# An antibody Fv at the surface of an AlpA family protein

The starting design is an antibody Fv whose heavy chain (HC) and light chain (LC) sit against helices and loops of an AlpA family phage regulatory protein from Thermodesulfobacteriota. Every structure and binding verdict here comes from prediction rather than experiment.

Target: MQKQKQHQPTEAPPSPSPPATVNPKSLLRLPQVLELIPVSRSAWWAGVKSGLYPAPVKLSANVTCWRASDILEITEGSRHE

Starting design: VH: EVQLQQPGPVLVKPGPSVKISCKASGFTSTSSATHWVKQSHGKSLEWIGLVYLNDGKTYYNQQFKGKATLTVDTSSSTAYMDLNSLTSEDSAVYYCTRYIYGPHRKEVWGTGTTVTVSS VL: QIVLTQSPALMAASPGEKVTITCSVSSSIDTLFLHWYQQKSETSPKPWIYGASNLASGVPVRFSGSGSGTSYSLTISSMEAEDAATYYCQQLYENPLTFGGGTKLEIK

Computed backbone of the complex, before any changes:
Amino acid sequence: MQKQKQHQPTEAPPSPSPPATVNPKSLLRLPQVLELIPVSRSAWWAGVKSGLYPAPVKLSANVTCWRASDILEITEGSRHE
Amino acid sequence: EVQLQQPGPVLVKPGPSVKISCKASGFTSTSSATHWVKQSHGKSLEWIGLVYLNDGKTYYNQQFKGKATLTVDTSSSTAYMDLNSLTSEDSAVYYCTRYIYGPHRKEVWGTGTTVTVSS
Amino acid sequence: QIVLTQSPALMAASPGEKVTITCSVSSSIDTLFLHWYQQKSETSPKPWIYGASNLASGVPVRFSGSGSGTSYSLTISSMEAEDAATYYCQQLYENPLTFGGGTKLEIK
């Protein structure tokens, strides 16, 4: 069950729907991260501050991203366990 | 194989400072935090703080602000903890730890550095 | 600050006994942020259970973790001599990150 706060709730019934293929060299903004790792925004930031989750990358002074490769490592472990 | 290497035991006098290294090897990413943890003899573990190797961002336990300073040398993959104004209360084993993100979510611990502050 | 209170502080169990160690958290936290460590004499702590219920690599399946909110536990379904150690819980929800006082588990 995703804990992500969605602005557009999905109405589709649950069916096998793996995450969209993500280029490991790309950068992800927080909404994309939370689609892959379904926790609240506050839990995500608590995890970053506590070292549970990877450090962000600043694309610019006002744009915070995460390396897709780091996020995909987390999701791959969750899927296989 | 991933490792966190720490120096062996150190014996120091009260007053000066000591700088303890934590050299990472075998890690494929610099995005995880390196934590520092204190364990006084016969006591529980105390979190000192963390530093991210990639940008040096730090978060401290307020009780250790002013006592500990966490830094990194990204080029050598080494985190450092500087303990100042040493007293006998600082005698402890100090560990560094770091996550490996992946299928098993492995947490790696250094072997620890015993600091003994004796008068 | 979030205080973790472990109970009991010291216990002993015979081989084959079920062991339960508790960790009481002073305010509710998300289970993702509750970890357990095993520490044997003269060694560094070893990750044991992460996210309240997930076994770290190499941990025997006789161990399990459970709980939510303010109450968490580590259970050994059948005690073995090698399980004698000190166990610590840790929360990573709020700065400062904190550990419990530990539970020393001895073999009878």
């Amino acid at each position: 069950m995703q804990k992500q706060k969605q602005h557009q709730p999905t109405e589709a019934p649950p069916s096998p729907s793996p995450p969209a293929t993500v280029n490991p060299k790309s950068l992800l903004r927080l909404p994309q991260v939370l689609e892959l790792i379904p926790v609240s925004r506050s839990a995500w930031w608590a995890g970053v501050k506590s070292g549970l989750y990877p450090a962000p990358v600043k694309l610019s002074a006002n744009v915070t991203c995460w390396r897709a490769s780091d996020i995909l490592e987390i999701t791959e472990g969750s899927r296989h366990e | 194989e991933v490792q966190l290497q720490q120096p062996g035991p150190v014996l120091v006098k009260p007053g000066p400072s000591v700088k303890i290294s934590c050299k990472a090897s075998g890690f494929t990413s610099t995005s995880s935090a390196t934590h520092w943890v204190k364990q006084s003899h016969g006591k529980s573990l105390e979190w000192i703080g963390l530093v991210y190797l990639n940008d040096g961002k730090t978060y401290y336990n307020q009780q250790f602000k002013g006592k500990a300073t966490l830094t990194v040398d990204t080029s050598s993959s080494t985190a450092y903890m500087d303990l100042n104004s040493l007293t006998s209360e600082d005698s402890a084993v100090y560990y560094c730890t770091r996550y490996i993100y992946g299928p098993h979510r492995k947490e790696v611990w250094g072997t620890g550095t015993t600091v003994t502050v004796s008068s | 600050q979030i205080v973790l209170t472990q109970s009991p502080a010291l216990m002993a169990a015979s081989p084959g006994e079920k062991v339960t160690i508790t960790c009481s958290v002073s305010s509710s936290i998300d289970t993702l942020f509750l970890h357990w460590y095993q520490q044997k004499s003269e060694t560094s702590p070893k990750p044991w259970i992460y996210g309240a219920s997930n076994l770290a690599s190499g941990v025997p399946v006789r161990f399990s973790g459970s709980g939510s909110g303010t109450s968490y536990s580590l259970t050994i379904s059948s005690m073995e001599a090698e399980d004698a150690a000190t166990y610590y819980c840790q929360q990573l929800y709020e700065n400062p990150l904190t550990f419990g006082g530990g539970t020393k588990l001895e073999i009878k």

Numbering is sequential along each chain. The LC covers target V39 and the helix from A43 to S50. The HC reaches from that helix's end across the G51 to A55 loop to target D70, I74 and G77. Each trial mutates the template, meaning the best design so far.

## The HC loops and their LC neighbor

Problem 1. T to A at HC position 58 changes a residue with no lasting target contact. Is this bad news for predicted binding?

Solution. Yes, it is, and the template stays. The variant cannot be placed reliably on the target, and the contacts do not explain why.

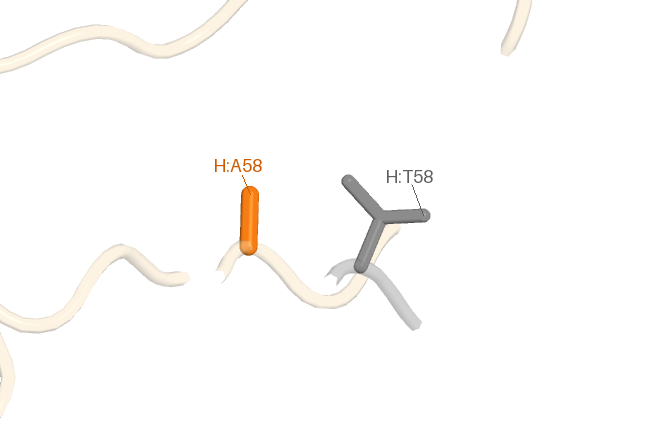
T to A at HC position 58, old side chain gray and new orange, with no target residue (otherwise blue) near enough to draw. Dashes in these pictures mark polar contacts in a single prediction; the text goes by what most predictions agree on, which may be fewer bonds.

Problem 2. This trial combines Y to E at HC position 59, G to K at HC position 102 and F to V at LC position 33. Y59 rests on target K49, G102 grazes E73 and G77, and F33 covers A43, A46, G47 and L52. Would this variant improve on the template?

Solution. No, it is a large predicted setback, with no dependable pose. Losing two aromatic contacts may be responsible, but no mutation is isolated.

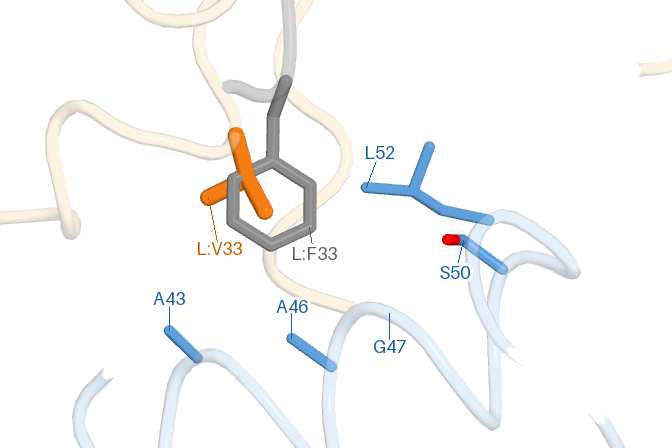
F to V at LC position 33, with target A43, A46, G47, S50 and L52.

Problem 3. The HC takes Y to W at position 52, G to Q at 102 and P to T at 103. Y52 hydrogen-bonds to the backbone of target V48 and Y53 and leans on A55. G102 grazes target E73 and G77, and P103 rests on G77. Does the modelled grip weaken or strengthen?

Solution. Neither, it is essentially unchanged, so the template stays. HC W52 lies against target G51, P54 and A55, while HC Q102 finds no stable partner and T103 only brushes target G77.

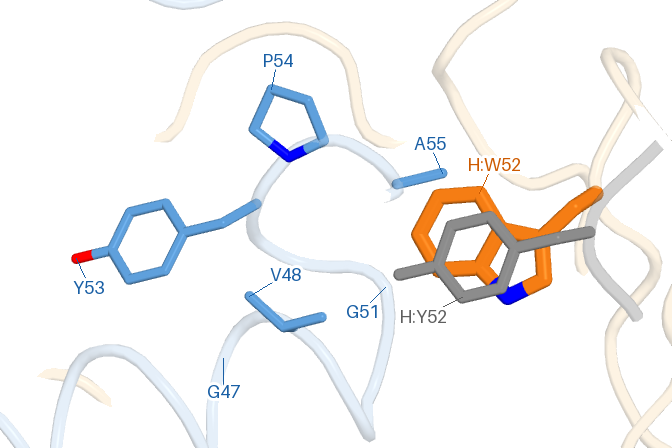
Y to W at HC position 52, with target V48, G51, Y53, P54 and A55.

Problem 4. Y to W at HC position 52 now comes alone, replacing the tyrosine that bonds to target V48 and Y53. Is that bad news for predicted binding?

Solution. No, neither good nor bad, and the template stays. The broader ring covers target G51, P54 and A55, which plausibly offsets the lost hydrogen bonds.

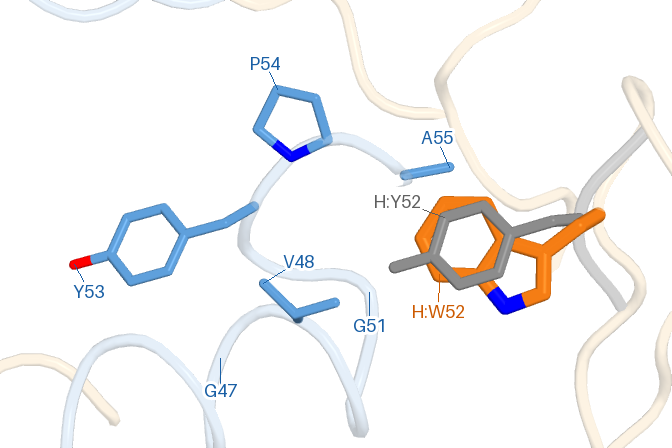
Y to W at HC position 52, beside target G51, P54 and A55.

Problem 5. The HC takes Y to W at position 52, Y to F at 99 and R to L at 105. Y52 meets target V48, Y53 and A55, Y99 rests on L52, and R105 skims L52, Y53 and I74. Would swapping the template for this variant help?

Solution. Yes, predicted binding improves, and all three mutations carry forward. HC W52 sits as before, F99 meets target G51 and L52, and L105 brushes L52. HC P103 gains target E76 and LC Y93 gains A46, while HC Y59 leaves K49. Since tryptophan alone is neutral, less polar surroundings for target L52 may explain the gain.

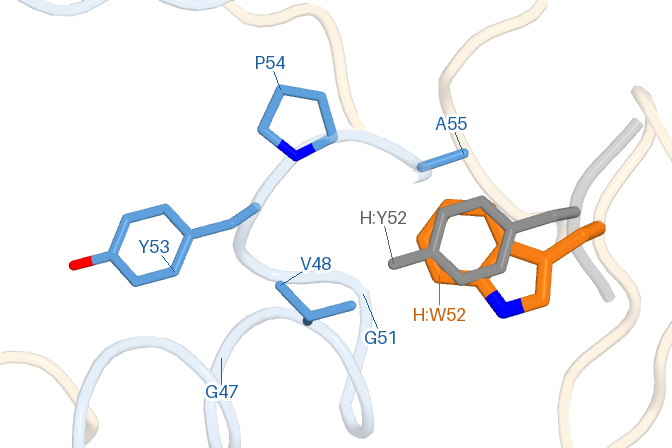
Y to W at HC position 52, near target G47, V48, G51, Y53, P54 and A55.

## CDR-H2 and the target's central loop

Problem 6. K to E at HC position 57 reverses a charge that has no steady target partner. Does this weaken or strengthen the grip?

Solution. It strengthens the predicted grip and joins the template. HC E57 also lacks a partner, so direct contacts offer no explanation. A longer-range electrostatic effect is possible.

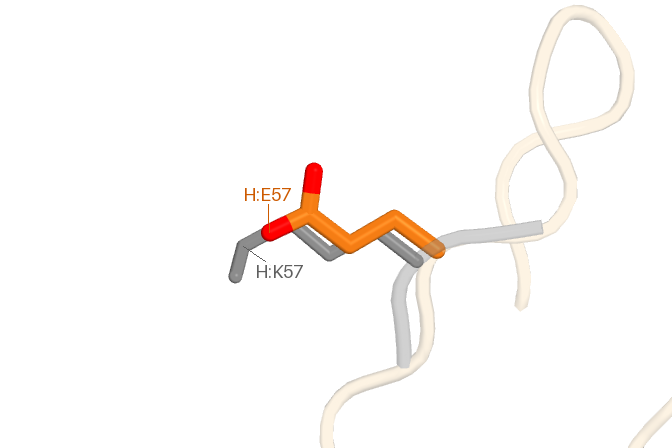
K to E at HC position 57, with no target residue near enough to draw.

Problem 7. W to H at HC position 52 replaces the ring covering target G51, P54 and A55. Is this bad news for predicted binding?

Solution. Yes, and tryptophan stays. Histidine keeps only target A55, although HC S29 gains a hydrogen bond to target D70. The smaller ring probably supplies neither tryptophan's coverage nor tyrosine's reach to the backbone.

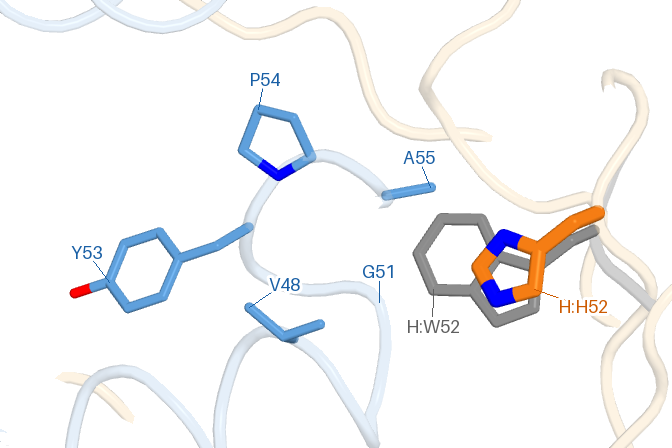
W to H at HC position 52, with target G51, P54 and A55.

Problem 8. T to A at HC position 58 returns, with the threonine still making no lasting target contact. Would it improve the current template?

Solution. Yes, it is a computed improvement and is kept. Alanine makes no lasting contact either, leaving the gain unexplained. The same mutation hurts in trial 1, so its effect appears to depend on the surrounding sequence.

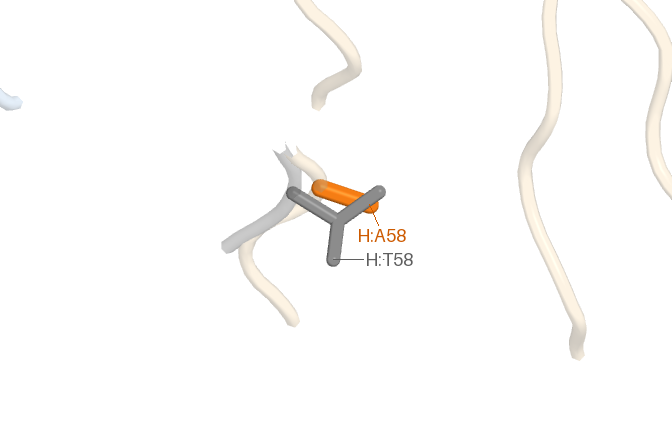
T to A at HC position 58, with no target residue in drawing range.

## CDR-H3, the LC and the target helices

Problem 9. G to L at HC position 102 adds a side chain where glycine skims target E73 and I74. Does the grip weaken or strengthen?

Solution. It is predicted to weaken, so glycine stays. Leucine presses on target E73 and E76. HC F99 and Y101 lose target G51, and Y101 trades packing on L52 for a bond to its backbone and contact with E73. Glutamine is tolerated in trial 3, so the likely trouble is greasy bulk against acidic residues, shifting the loop.

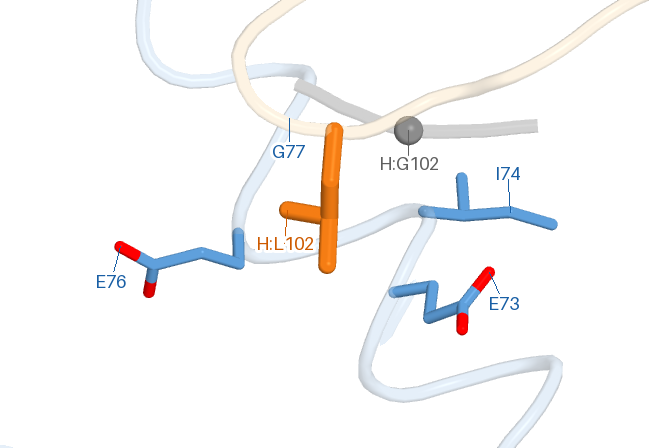
G to L at HC position 102, with target E73, I74, E76 and G77.

Problem 10. The LC takes L to G at position 32, F to M at 33 and L to Y at 92. L32 touches target V39, F33 covers A43, A46, G47 and L52, and the L92 backbone bonds to S50. Would this variant improve on the template?

Solution. No, predicted binding falls sharply. LC G32 loses target V39 and merely brushes L52, while LC M33 loses G47. LC Y92 keeps the bond and adds packing on target S50 and L52. Thinner hydrophobic coverage by CDR-L1 is a plausible cause, though the mutations cannot be separated.

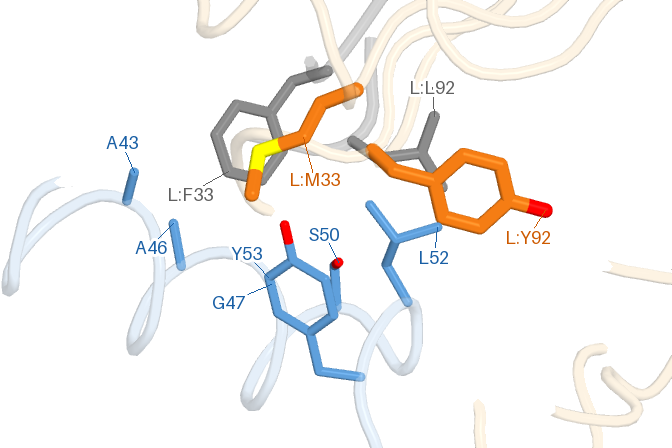
F to M at LC position 33 and L to Y at 92, with target A43, A46, G47, S50 and L52.

Problem 11. G to L at HC position 102 comes with L to R at LC position 32. The glycine skims target E73 and I74, and the old leucine touches V39. Is the pair bad news for predicted binding?

Solution. Yes, very bad news. HC L102 again meets target E73 and E76, HC F99 and Y101 lose G51, and HC H35 loses its bond to S50. LC R32 still touches target V39, and LC N95 gains a bond to the K49 backbone. The drop exceeds that of trial 9, suggesting that a charge suits hydrophobic V39 poorly.

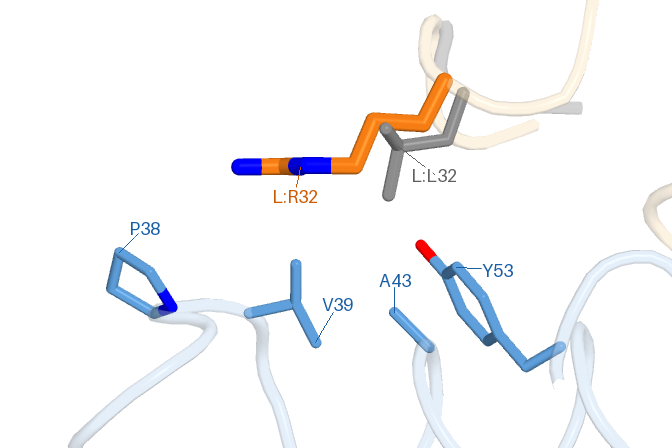
L to R at LC position 32, with target P38, V39, A43 and Y53.

Problem 12. H to N at HC position 104 changes a residue with no persistent target contact. Does the modelled grip weaken or strengthen?

Solution. Neither, and the template stays. Asparagine is equally unengaged, consistent with a tolerant position.

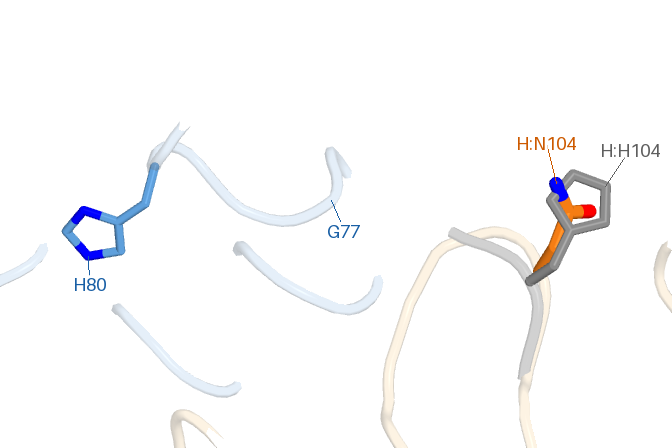
H to N at HC position 104, with target G77 and H80.

Problem 13. The LC takes D to A at position 30 and L to T at 97. D30 grazes target A43, and L97 lies against S50. Would this swap improve the template?

Solution. No, it is a predicted setback. LC A30 has no stable contact and T97 scarcely reaches target S50. HC H35 loses its S50 bond and LC L32 leaves V39, though LC N95 picks up target K49 and S50. Looser packing around S50 may contribute, but either mutation could be responsible.

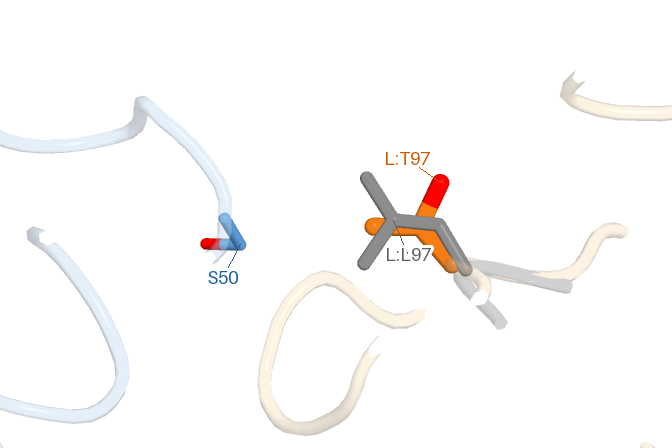
L to T at LC position 97, with target S50.

## The HC aromatic patch and its rim

Problem 14. The HC takes F to Y at position 99, Y to H at 101 and H to Q at 104. F99 covers target G51 and L52. Y101 bonds to the backbone of target G51 and Y53 and nestles among L52, Y53, P54 and I74. H104 is unengaged. Is this bad news for predicted binding?

Solution. Yes, and the template stays. HC Y99 loses target G51. HC H101 bonds to the target L52 backbone instead and no longer packs against that residue, which HC L105 now does. HC Q104 stays free. A more polar, less complete patch probably fits this loop less well.

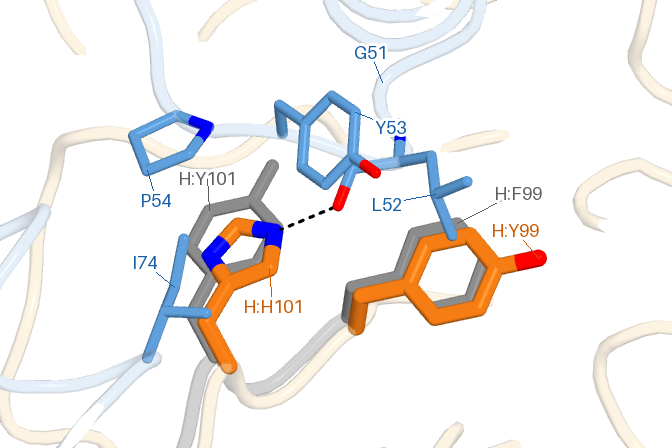
Y to H at HC position 101 and F to Y at 99, with target G51, L52, Y53, P54 and I74.

Problem 15. The HC takes L to H at position 53 and H to Q at 104. Neither old residue holds a target contact. Does the grip weaken or strengthen?

Solution. The predicted grip strengthens, and both mutations are kept. Neither new residue engages the target, but HC L105 settles against target L52. The benefit may be indirect and cannot be assigned to either mutation.

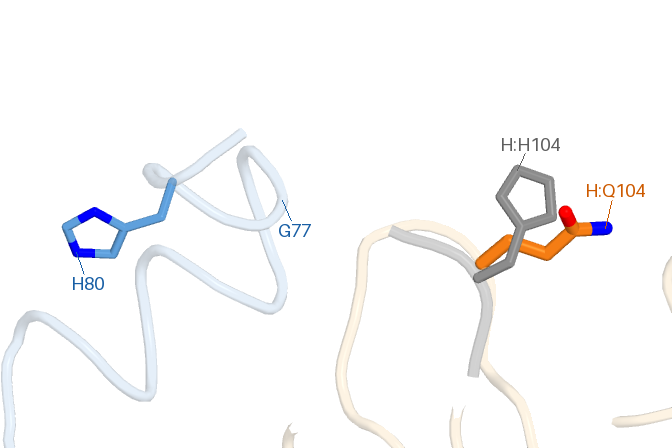
H to Q at HC position 104, with target G77 and H80.

## The whole interface

Trial 15 gives the best design, with a confidently modelled interface and far better predicted binding than the start. Its HC carries W52, H53, E57, A58, F99, Q104 and L105, and its LC is unchanged.

Final design: VH: EVQLQQPGPVLVKPGPSVKISCKASGFTSTSSATHWVKQSHGKSLEWIGLVWHNDGEAYYNQQFKGKATLTVDTSSSTAYMDLNSLTSEDSAVYYCTRFIYGPQLKEVWGTGTTVTVSS VL: QIVLTQSPALMAASPGEKVTITCSVSSSIDTLFLHWYQQKSETSPKPWIYGASNLASGVPVRFSGSGSGTSYSLTISSMEAEDAATYYCQQLYENPLTFGGGTKLEIK

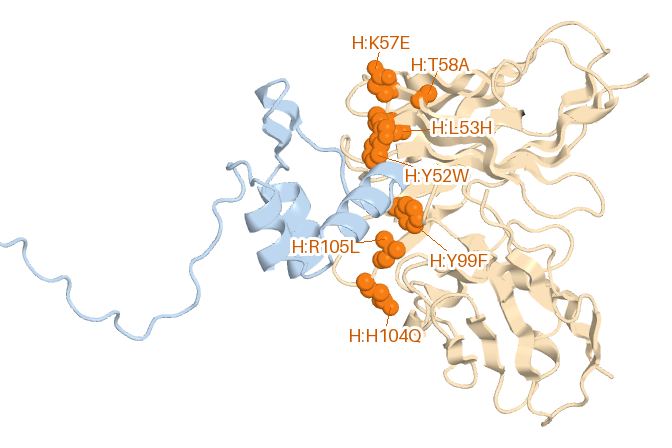
The final complex, target pale blue and binder pale orange, with side chains that differ from the start as orange spheres.

The predictions favor aromatic and hydrophobic cover for the target's G51 to A55 loop: a large ring, W or Y, at HC position 52, together with HC F99, Y101 and L105. On the LC, they favor hydrophobic L32 against target V39, aromatic F33 across the A43 to G47 helix face, and L97 beside S50. Hydrogen bonds tie HC S31 to target A55 and D70, HC Y101 to the G51 and Y53 backbone, and HC H35 and LC L92 to S50.

They disfavor histidine at HC position 52, leucine at HC position 102, and combinations that shrink the hydrophobic contacts or make them more polar. Away from direct contact, they favor HC E57, the pairing of H53 with Q104, and A58, although that alanine helps only in the later template.